Scientist: What surface of the target does this nanobody cover?

Colleague: A patch of helices and loops on a rhodanese-related sulfurtransferase from Rhodobacterales, mixing nonpolar side chains, charged groups and exposed backbone. The structures and binding effects are all predictions rather than measurements, and they may be mistaken.

Scientist: The target sequence is: MLNFMMGRQATASRMSPQEAVTKSKNGEVIVVDVRDHNELMMTGKAEGAVHIPLSVLQMQVNPSSPDFHPALDTSKPIAVYCASGARSSMAAQVFQQHGFDEVHNIGGLGHWQMAGGNIERA

The starting nanobody is: EVQLVESGGGLVQAGGSLRLSCAASGFTSSNIDAYWYRQAPGKEREWVAAILINGGTLYADSVKGRFTISRDNSKNTVYLQMNSLKPEDTAVYYCNVEYLVSPFFADEYWGQGTQVTVSS

In silico complex, binder last:
């Protein structure tokens, strides 16, 4: 369990990309892609991932908001990725500020793929 | 070698303004996302603002309306204009960039930080 206060940085990943691949297949983690739509058009996304572009993340991860993304569940761990992990570090803080207790930055889509993760088109 | 150097920090009275700069060398800014973070004594580093490759800007709620992130590609420099400063803004401010090298991979870099102190 992450031990932090409001506003704390939570950029240190505790879950490897390989663990995220395995746990995603078992329904034990929600994988989130925070890249642009154009990036997904070029590469696809991690199999089973929820796509929430960083530009709208603050609106879609607030459980009290009508814009809350229907695939999110505050009772499950979040594994977030982008191209390198930089956007995901910011995204992890946004998730944690909205009641997600376990959030992992797993780096980039390339790391997911190198760990044996499948890529899917929309 | 890619390097980031922050500047523009200092001591300012509450209500005042400062402009931080992050000068990048070793790559062009046209392929980067850039971020400002800050860390107050005894606290965790927190995200402040972002400027994305597509030009979009994002802000933490605590600074929205007071801070503006921008960039000048001709100077390879990212700026943070900080207005209406409060003592709570006192921190070391860090520049962080993501440089996309392909659709699948990017590099990440951090500066050494610049101190901002806001006195009441």
């Amino acid at each position: 369990m992450l031990n932090f206060m409001m506003g704390r940085q939570a950029t240190a990943s505790r879950m490897s990309p390989q663990e995220a691949v395995t746990k995603s297949k078992n329904g034990e983690v929600i994988v989130v892609d925070v890249r642009d739509h154009n990036e997904l058009m070029m590469t696809g996304k991690a199999e089973g991932a929820v796509h929430i572009p960083l530009s709208v993340l603050q609106m879609q991860v607030n459980p009290s908001s009508p814009d809350f993304h229907p695939a999110l569940d505050t009772s499950k761990p979040i594994a977030v990725y982008c191209a390198s992990g930089a956007r995901s570090s910011m995204a992890a803080q946004v998730f944690q500020q909205h009641g997600f207790d376990e959030v992992h930055n797993i780096g980039g889509l390339g790391h997911w793929q190198m760990a044996g993760g499948n890529i899917e088109r929309a | 070698e890619v390097q980031l150097v922050e500047s523009g920090g200092g001591l300012v009275q509450a209500g005042g303004s400062l402009r931080l700069s992050c000068a990048a060398s070793g790559f062009t800014s046209s392929n980067i996302d850039a971020y400002w973070y800050r860390q107050a004594p005894g606290k965790e580093r927190e995200w402040v603002a972002a400027i994305l490759i597509n030009g979009g800007t994002l802000y933490a709620d605590s600074v929205k309306g007071r801070f503006t992130i921008s960039r000048d590609n001709s100077k390879n420099t990212v700026y943070l204009q900080m207005n209406s400063l409060k003592p709570e803004d006192t921190a070391v401010y860090y520049c962080n960039v993501e440089y996309l090298v392909s659709p699948f991979f990017a590099d990440e870099y951090w500066g050494q930080g610049t101190q901002v102190t806001v006195s009441s």

Numbering runs sequentially along each chain, without an antibody scheme, and every mutation is in the binder. What does Leu52→Asn do in CDR2?

Colleague: It is predicted to be deleterious. Leucine only grazes target Leu54, yet with asparagine the complex cannot be modelled reliably. So faint a contact hardly explains that. The starting design remains the parent, the best so far and the base for the next candidate.

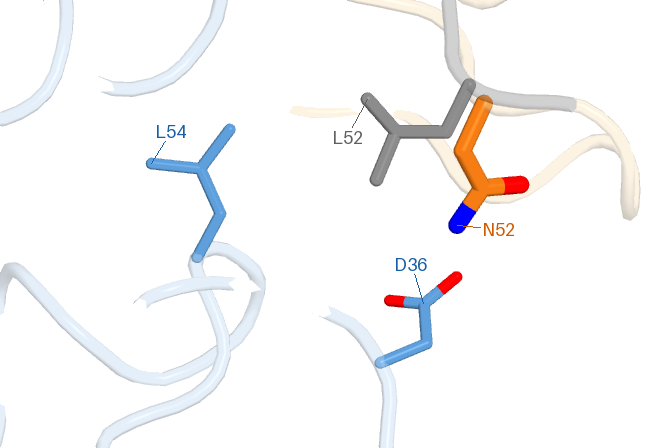
Leu52→Asn near target Asp36 and Leu54, with the old side chain in gray, the new one in orange and target residues in blue. Only one of the repeated predictions is pictured each time, with dashes for its possible hydrogen bonds; the discussion ignores those that don't recur across predictions.

Scientist: What about Leu52→Asn together with Tyr59→Leu, Phe104→Tyr and Phe105→Ile?

Colleague: This candidate ranks worse. In the parent, Tyr59 hydrogen-bonds through its backbone to target Gln58. In CDR3, Phe104 rests against target Thr43 and Leu109, and Phe105 against Gly110 and Met114. The candidate has no dependable binding geometry, but Asn52 does that alone, so the other mutations cannot be judged.

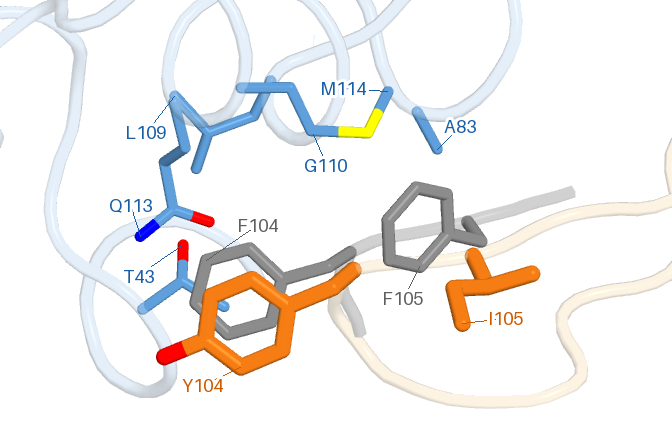
Phe104→Tyr and Phe105→Ile beside target Thr43, Leu109, Gly110 and Met114.

Scientist: And Ile53→Lys, in CDR2?

Colleague: Predicted binding is stronger. Isoleucine makes no lasting contact, whereas lysine forms a salt bridge with target Asp36. That gain presumably outweighs having a positive charge near target Arg87. Nearby, binder Leu58 loses touch with target Ser55, while framework Trp47 gains packing against target Gln93. This becomes the parent.

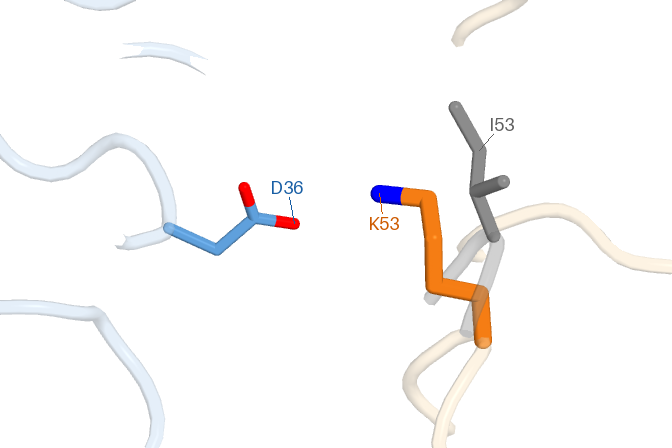
Ile53→Lys with target Asp36.

Scientist: How does Leu58→Thr fare in the same loop?

Colleague: It ranks worse, so leucine stays. Leucine nestles against target Leu54 and Met90, while threonine only brushes target Gln58 and Met90. A shorter, more polar side chain probably covers this greasy patch poorly.

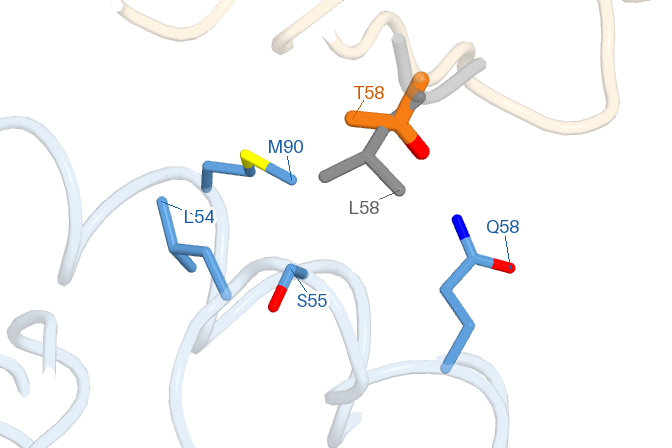
Leu58→Thr among target Leu54, Ser55, Gln58 and Met90.

Scientist: What happens with Ala106→Gly in CDR3?

Colleague: That is predicted to be beneficial. Alanine sits against target Ala83 and Ser84; glycine instead makes a backbone-to-backbone hydrogen bond with Ala83. Losing the methyl group may let the main chains approach or align better. Framework Arg45 also gains a backbone hydrogen bond to target Gln93, though Trp47 loses its packing there. The parent now carries Lys53 and Gly106.

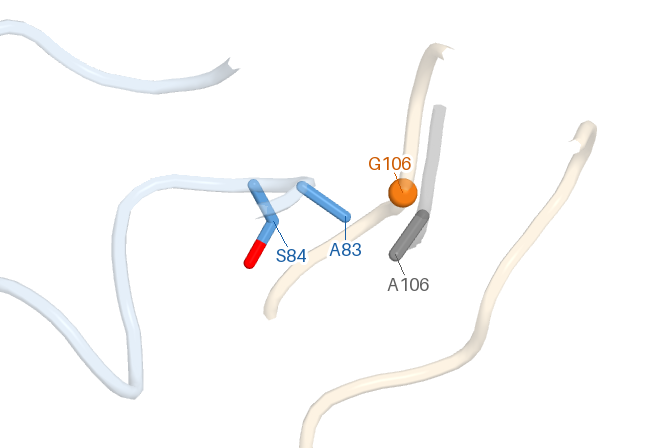
Ala106→Gly beside target Ala83 and Ser84.

Scientist: And its neighbour, Asp107→Glu?

Colleague: The mutation is predicted to be neutral and is not kept. Either acid merely skims target Ser84, so the extra length appears to find nothing useful.

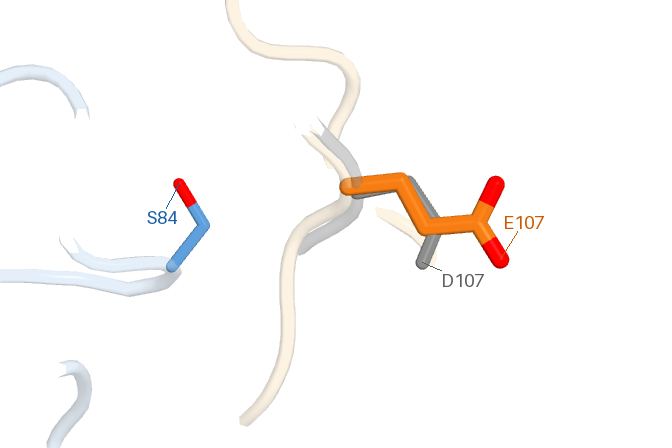
Asp107→Glu near target Ser84.

Scientist: What does Glu98→Arg do in CDR3?

Colleague: Predicted binding is far weaker. Glutamate hydrogen-bonds to the side chain and backbone of target Ser84, lies against Ser84 and Ala86, and forms a salt bridge with Arg87. Arginine yields no trustworthy model of the complex. A bulky positive group probably clashes with a site arranged to receive a negative one. Glu98 stays.

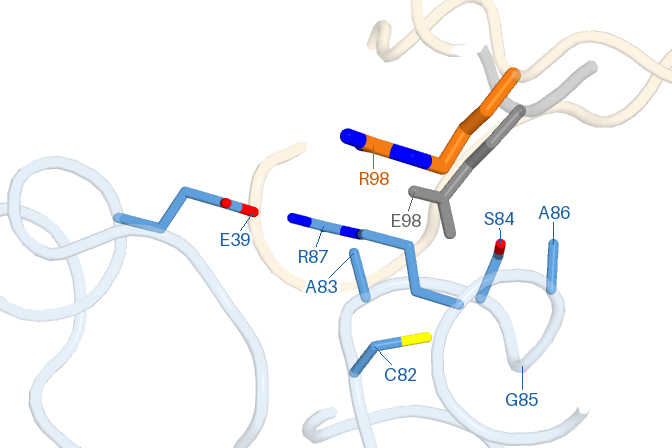
Glu98→Arg at the target stretch from Cys82 to Arg87, with Glu39 also drawn.

Scientist: Suppose Tyr35→Val, Asn96→Val, Gly106→Thr and Glu108→Met come together?

Colleague: The combination ranks far worse and is dropped. In CDR1, Tyr35 covers target Arg87 and Met90, but valine reaches only Met90. In CDR3, Val96 loses a faint contact with target Ala86, and Met108 only grazes Ala86 where glutamate lay against it. Thr106 gains hydrogen bonds to target Ser84 but gives up the backbone pairing with Ala83. Binder backbone bonds to target Gln58 and Gln93 also vanish, despite some new side-chain contacts. No single mutation can be blamed.

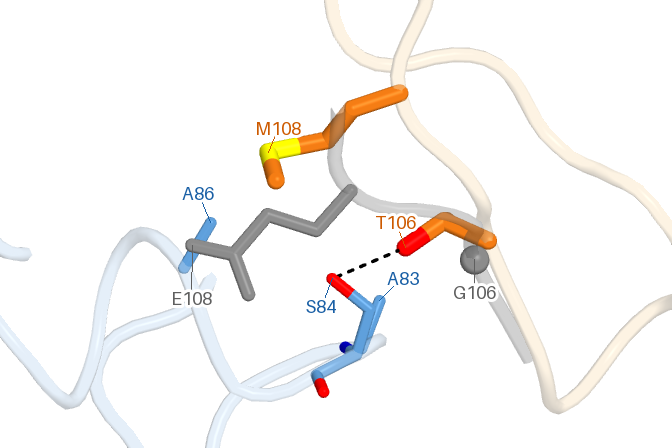
Gly106→Thr and Glu108→Met near target Ala83, Ser84 and Ala86.

Scientist: How about Phe104→Met?

Colleague: Predicted binding is essentially unchanged, and so is the parent. Methionine preserves the packing against target Thr43 and Leu109 and the backbone bond with Gly110, and adds packing against Gly110 and Gln113. The site seems to need no aromatic ring, though the extra contacts bring no clear gain.

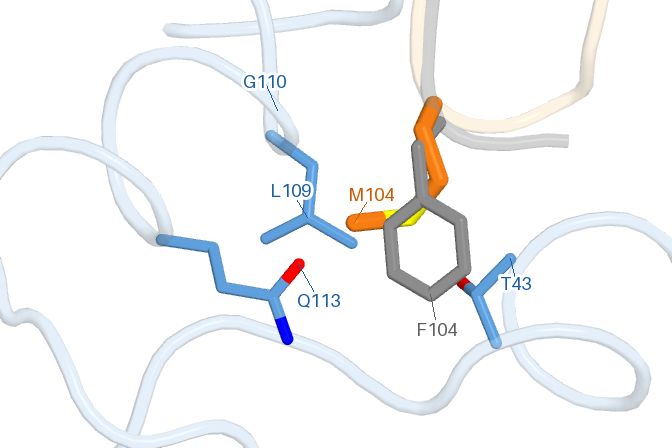
Phe104→Met among target Thr43, Leu109, Gly110 and Gln113.

Scientist: And Glu98→Gln?

Colleague: It is predicted to be deleterious, though less so than arginine. Glutamine retains a hydrogen bond to target Ser84, but loses the bond to its backbone, the close packing and the salt bridge with Arg87. Contacts elsewhere shift too. Since glutamine has nearly the same shape as glutamate, the negative charge itself likely matters. The parent keeps Glu98.

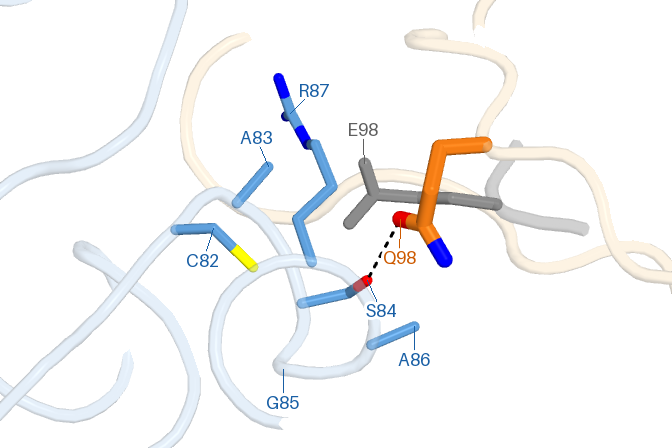
Glu98→Gln at the target stretch from Cys82 to Arg87.

Scientist: What comes of Tyr59→Lys in CDR2?

Colleague: It ranks about level with the parent, which stays. Both residues hydrogen-bond to target Gln58 through their own backbone, which may be why such different side chains serve equally well.

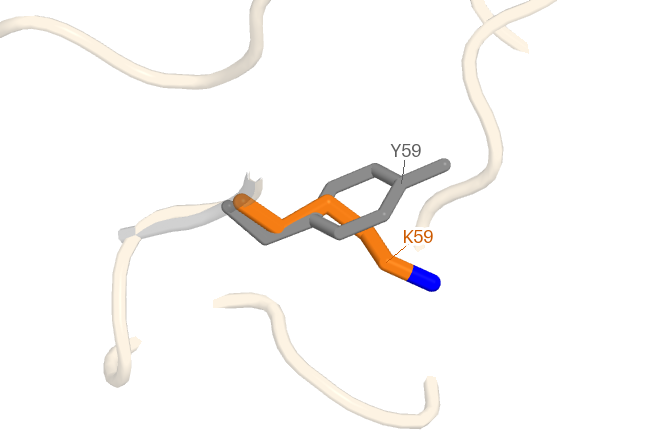
Tyr59→Lys, with no target residue near enough to be drawn.

Scientist: What about Tyr35→Trp, Asn96→Asp, Glu98→Met and Phe104→Ile in one candidate?

Colleague: Predicted binding is much weaker, and the parent stands. No convincing complex emerges, so the new contacts are unknown. Methionine cannot reproduce the salt bridge from Glu98 to target Arg87, making it a plausible culprit. But tryptophan might also crowd target Arg87 and Met90, and none of these mutations is isolated.

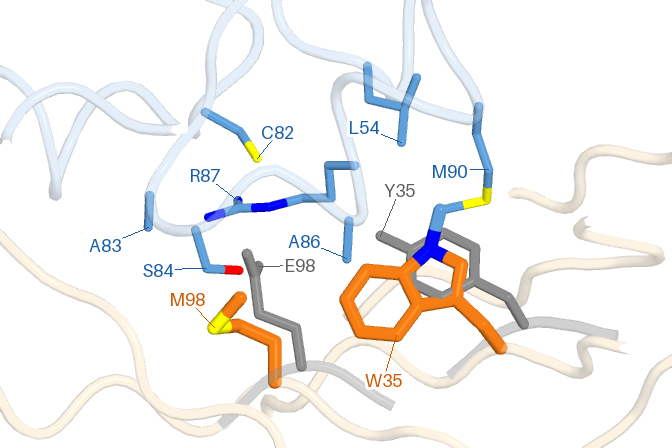
Glu98→Met and Tyr35→Trp near target Leu54, Ser84, Ala86, Arg87 and Met90.

Scientist: And Leu100→Ile in CDR3?

Colleague: That is predicted to be neutral and is not carried forward. Leucine lightly touches target Glu39, Ala83 and Arg87, and isoleucine does the same without Ala83. Binder Phe104 and Phe105 pick up contacts with target Gly110 and His111 respectively, to no evident benefit.

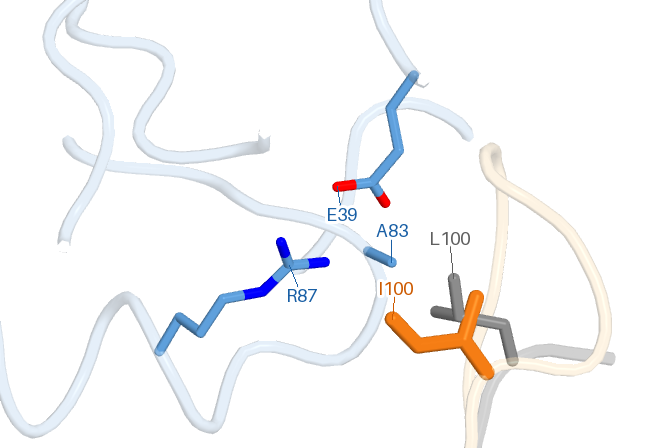
Leu100→Ile near target Glu39, Ala83 and Arg87.

Scientist: How do Ile32→Val, Tyr35→Phe, Phe104→Leu and Asp107→Glu fare together?

Colleague: This candidate ranks far better and becomes the parent. Phe35 keeps the contacts of tyrosine with target Arg87 and Met90 and adds Leu54 and Ala86. Shedding the hydroxyl may let the ring settle into this largely nonpolar spot. Leu104 preserves the contacts of phenylalanine, CDR1 position 32 has no persistent contact either way, and Glu107, neutral alone, still skims target Ser84. Phe35 is the likeliest contributor, but the gain can only be assigned to the group.

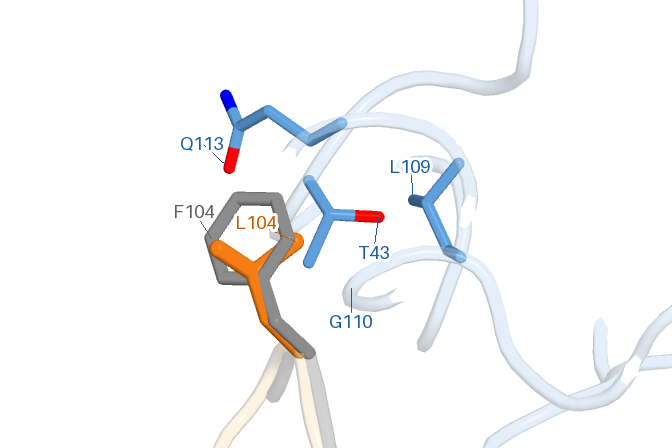
Phe104→Leu among target Thr43, Leu109, Gly110 and Gln113.

Scientist: What does Phe105→Trp do?

Colleague: Predicted binding stays about the same, so phenylalanine remains. Tryptophan keeps the contacts with target Gly110 and Met114 and extends to His111, while binder Asp33 gains packing against target Arg87. The larger ring seems to fit without adding much.

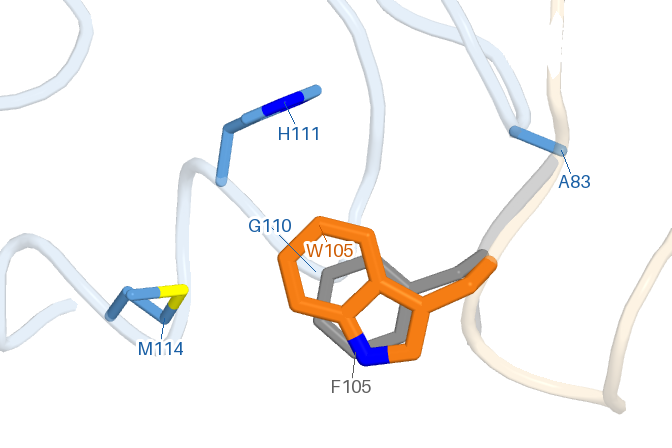
Phe105→Trp near target Ala83, Gly110, His111 and Met114.

Scientist: Which design is best overall?

Colleague: The one carrying Ile32→Val, Tyr35→Phe, Ile53→Lys, Phe104→Leu, Ala106→Gly and Asp107→Glu. It ranks far better than the start, and its interface is modelled with confidence.

Its sequence is: EVQLVESGGGLVQAGGSLRLSCAASGFTSSNVDAFWYRQAPGKEREWVAAILKNGGTLYADSVKGRFTISRDNSKNTVYLQMNSLKPEDTAVYYCNVEYLVSPLFGEEYWGQGTQVTVSS

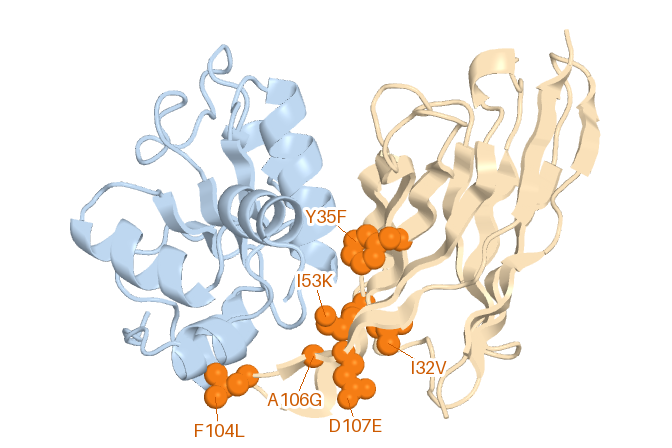
The whole final complex, with the target in pale blue, the binder in pale orange and side chains that differ from the start as orange spheres.

Scientist: So what does this target want from a binder?

Colleague: The predictions favor acidic partners for target Arg87: binder Asp33 and especially Glu98, which also engages target Ser84. Around target Leu54 and Met90 they favor nonpolar cover from binder Phe35, Trp47 and Leu58.

In CDR3, they favor glycine at 106, pairing its backbone with target Ala83, and hydrophobic side chains at 104 and 105 against target Thr43, Leu109 and Met114. Phenylalanine, methionine or leucine appears to suit 104, and phenylalanine or tryptophan suits 105. Binder positions 59, 100 and 107 tolerate the substitutions tried alone. Lys53 is favored too, although its salt bridge to target Asp36 is absent from the final model while Arg87 remains close, so that explanation is tentative.

They disfavor removing or reversing the charge of binder Glu98, shortening Leu58 to threonine, and replacing Leu52 with asparagine.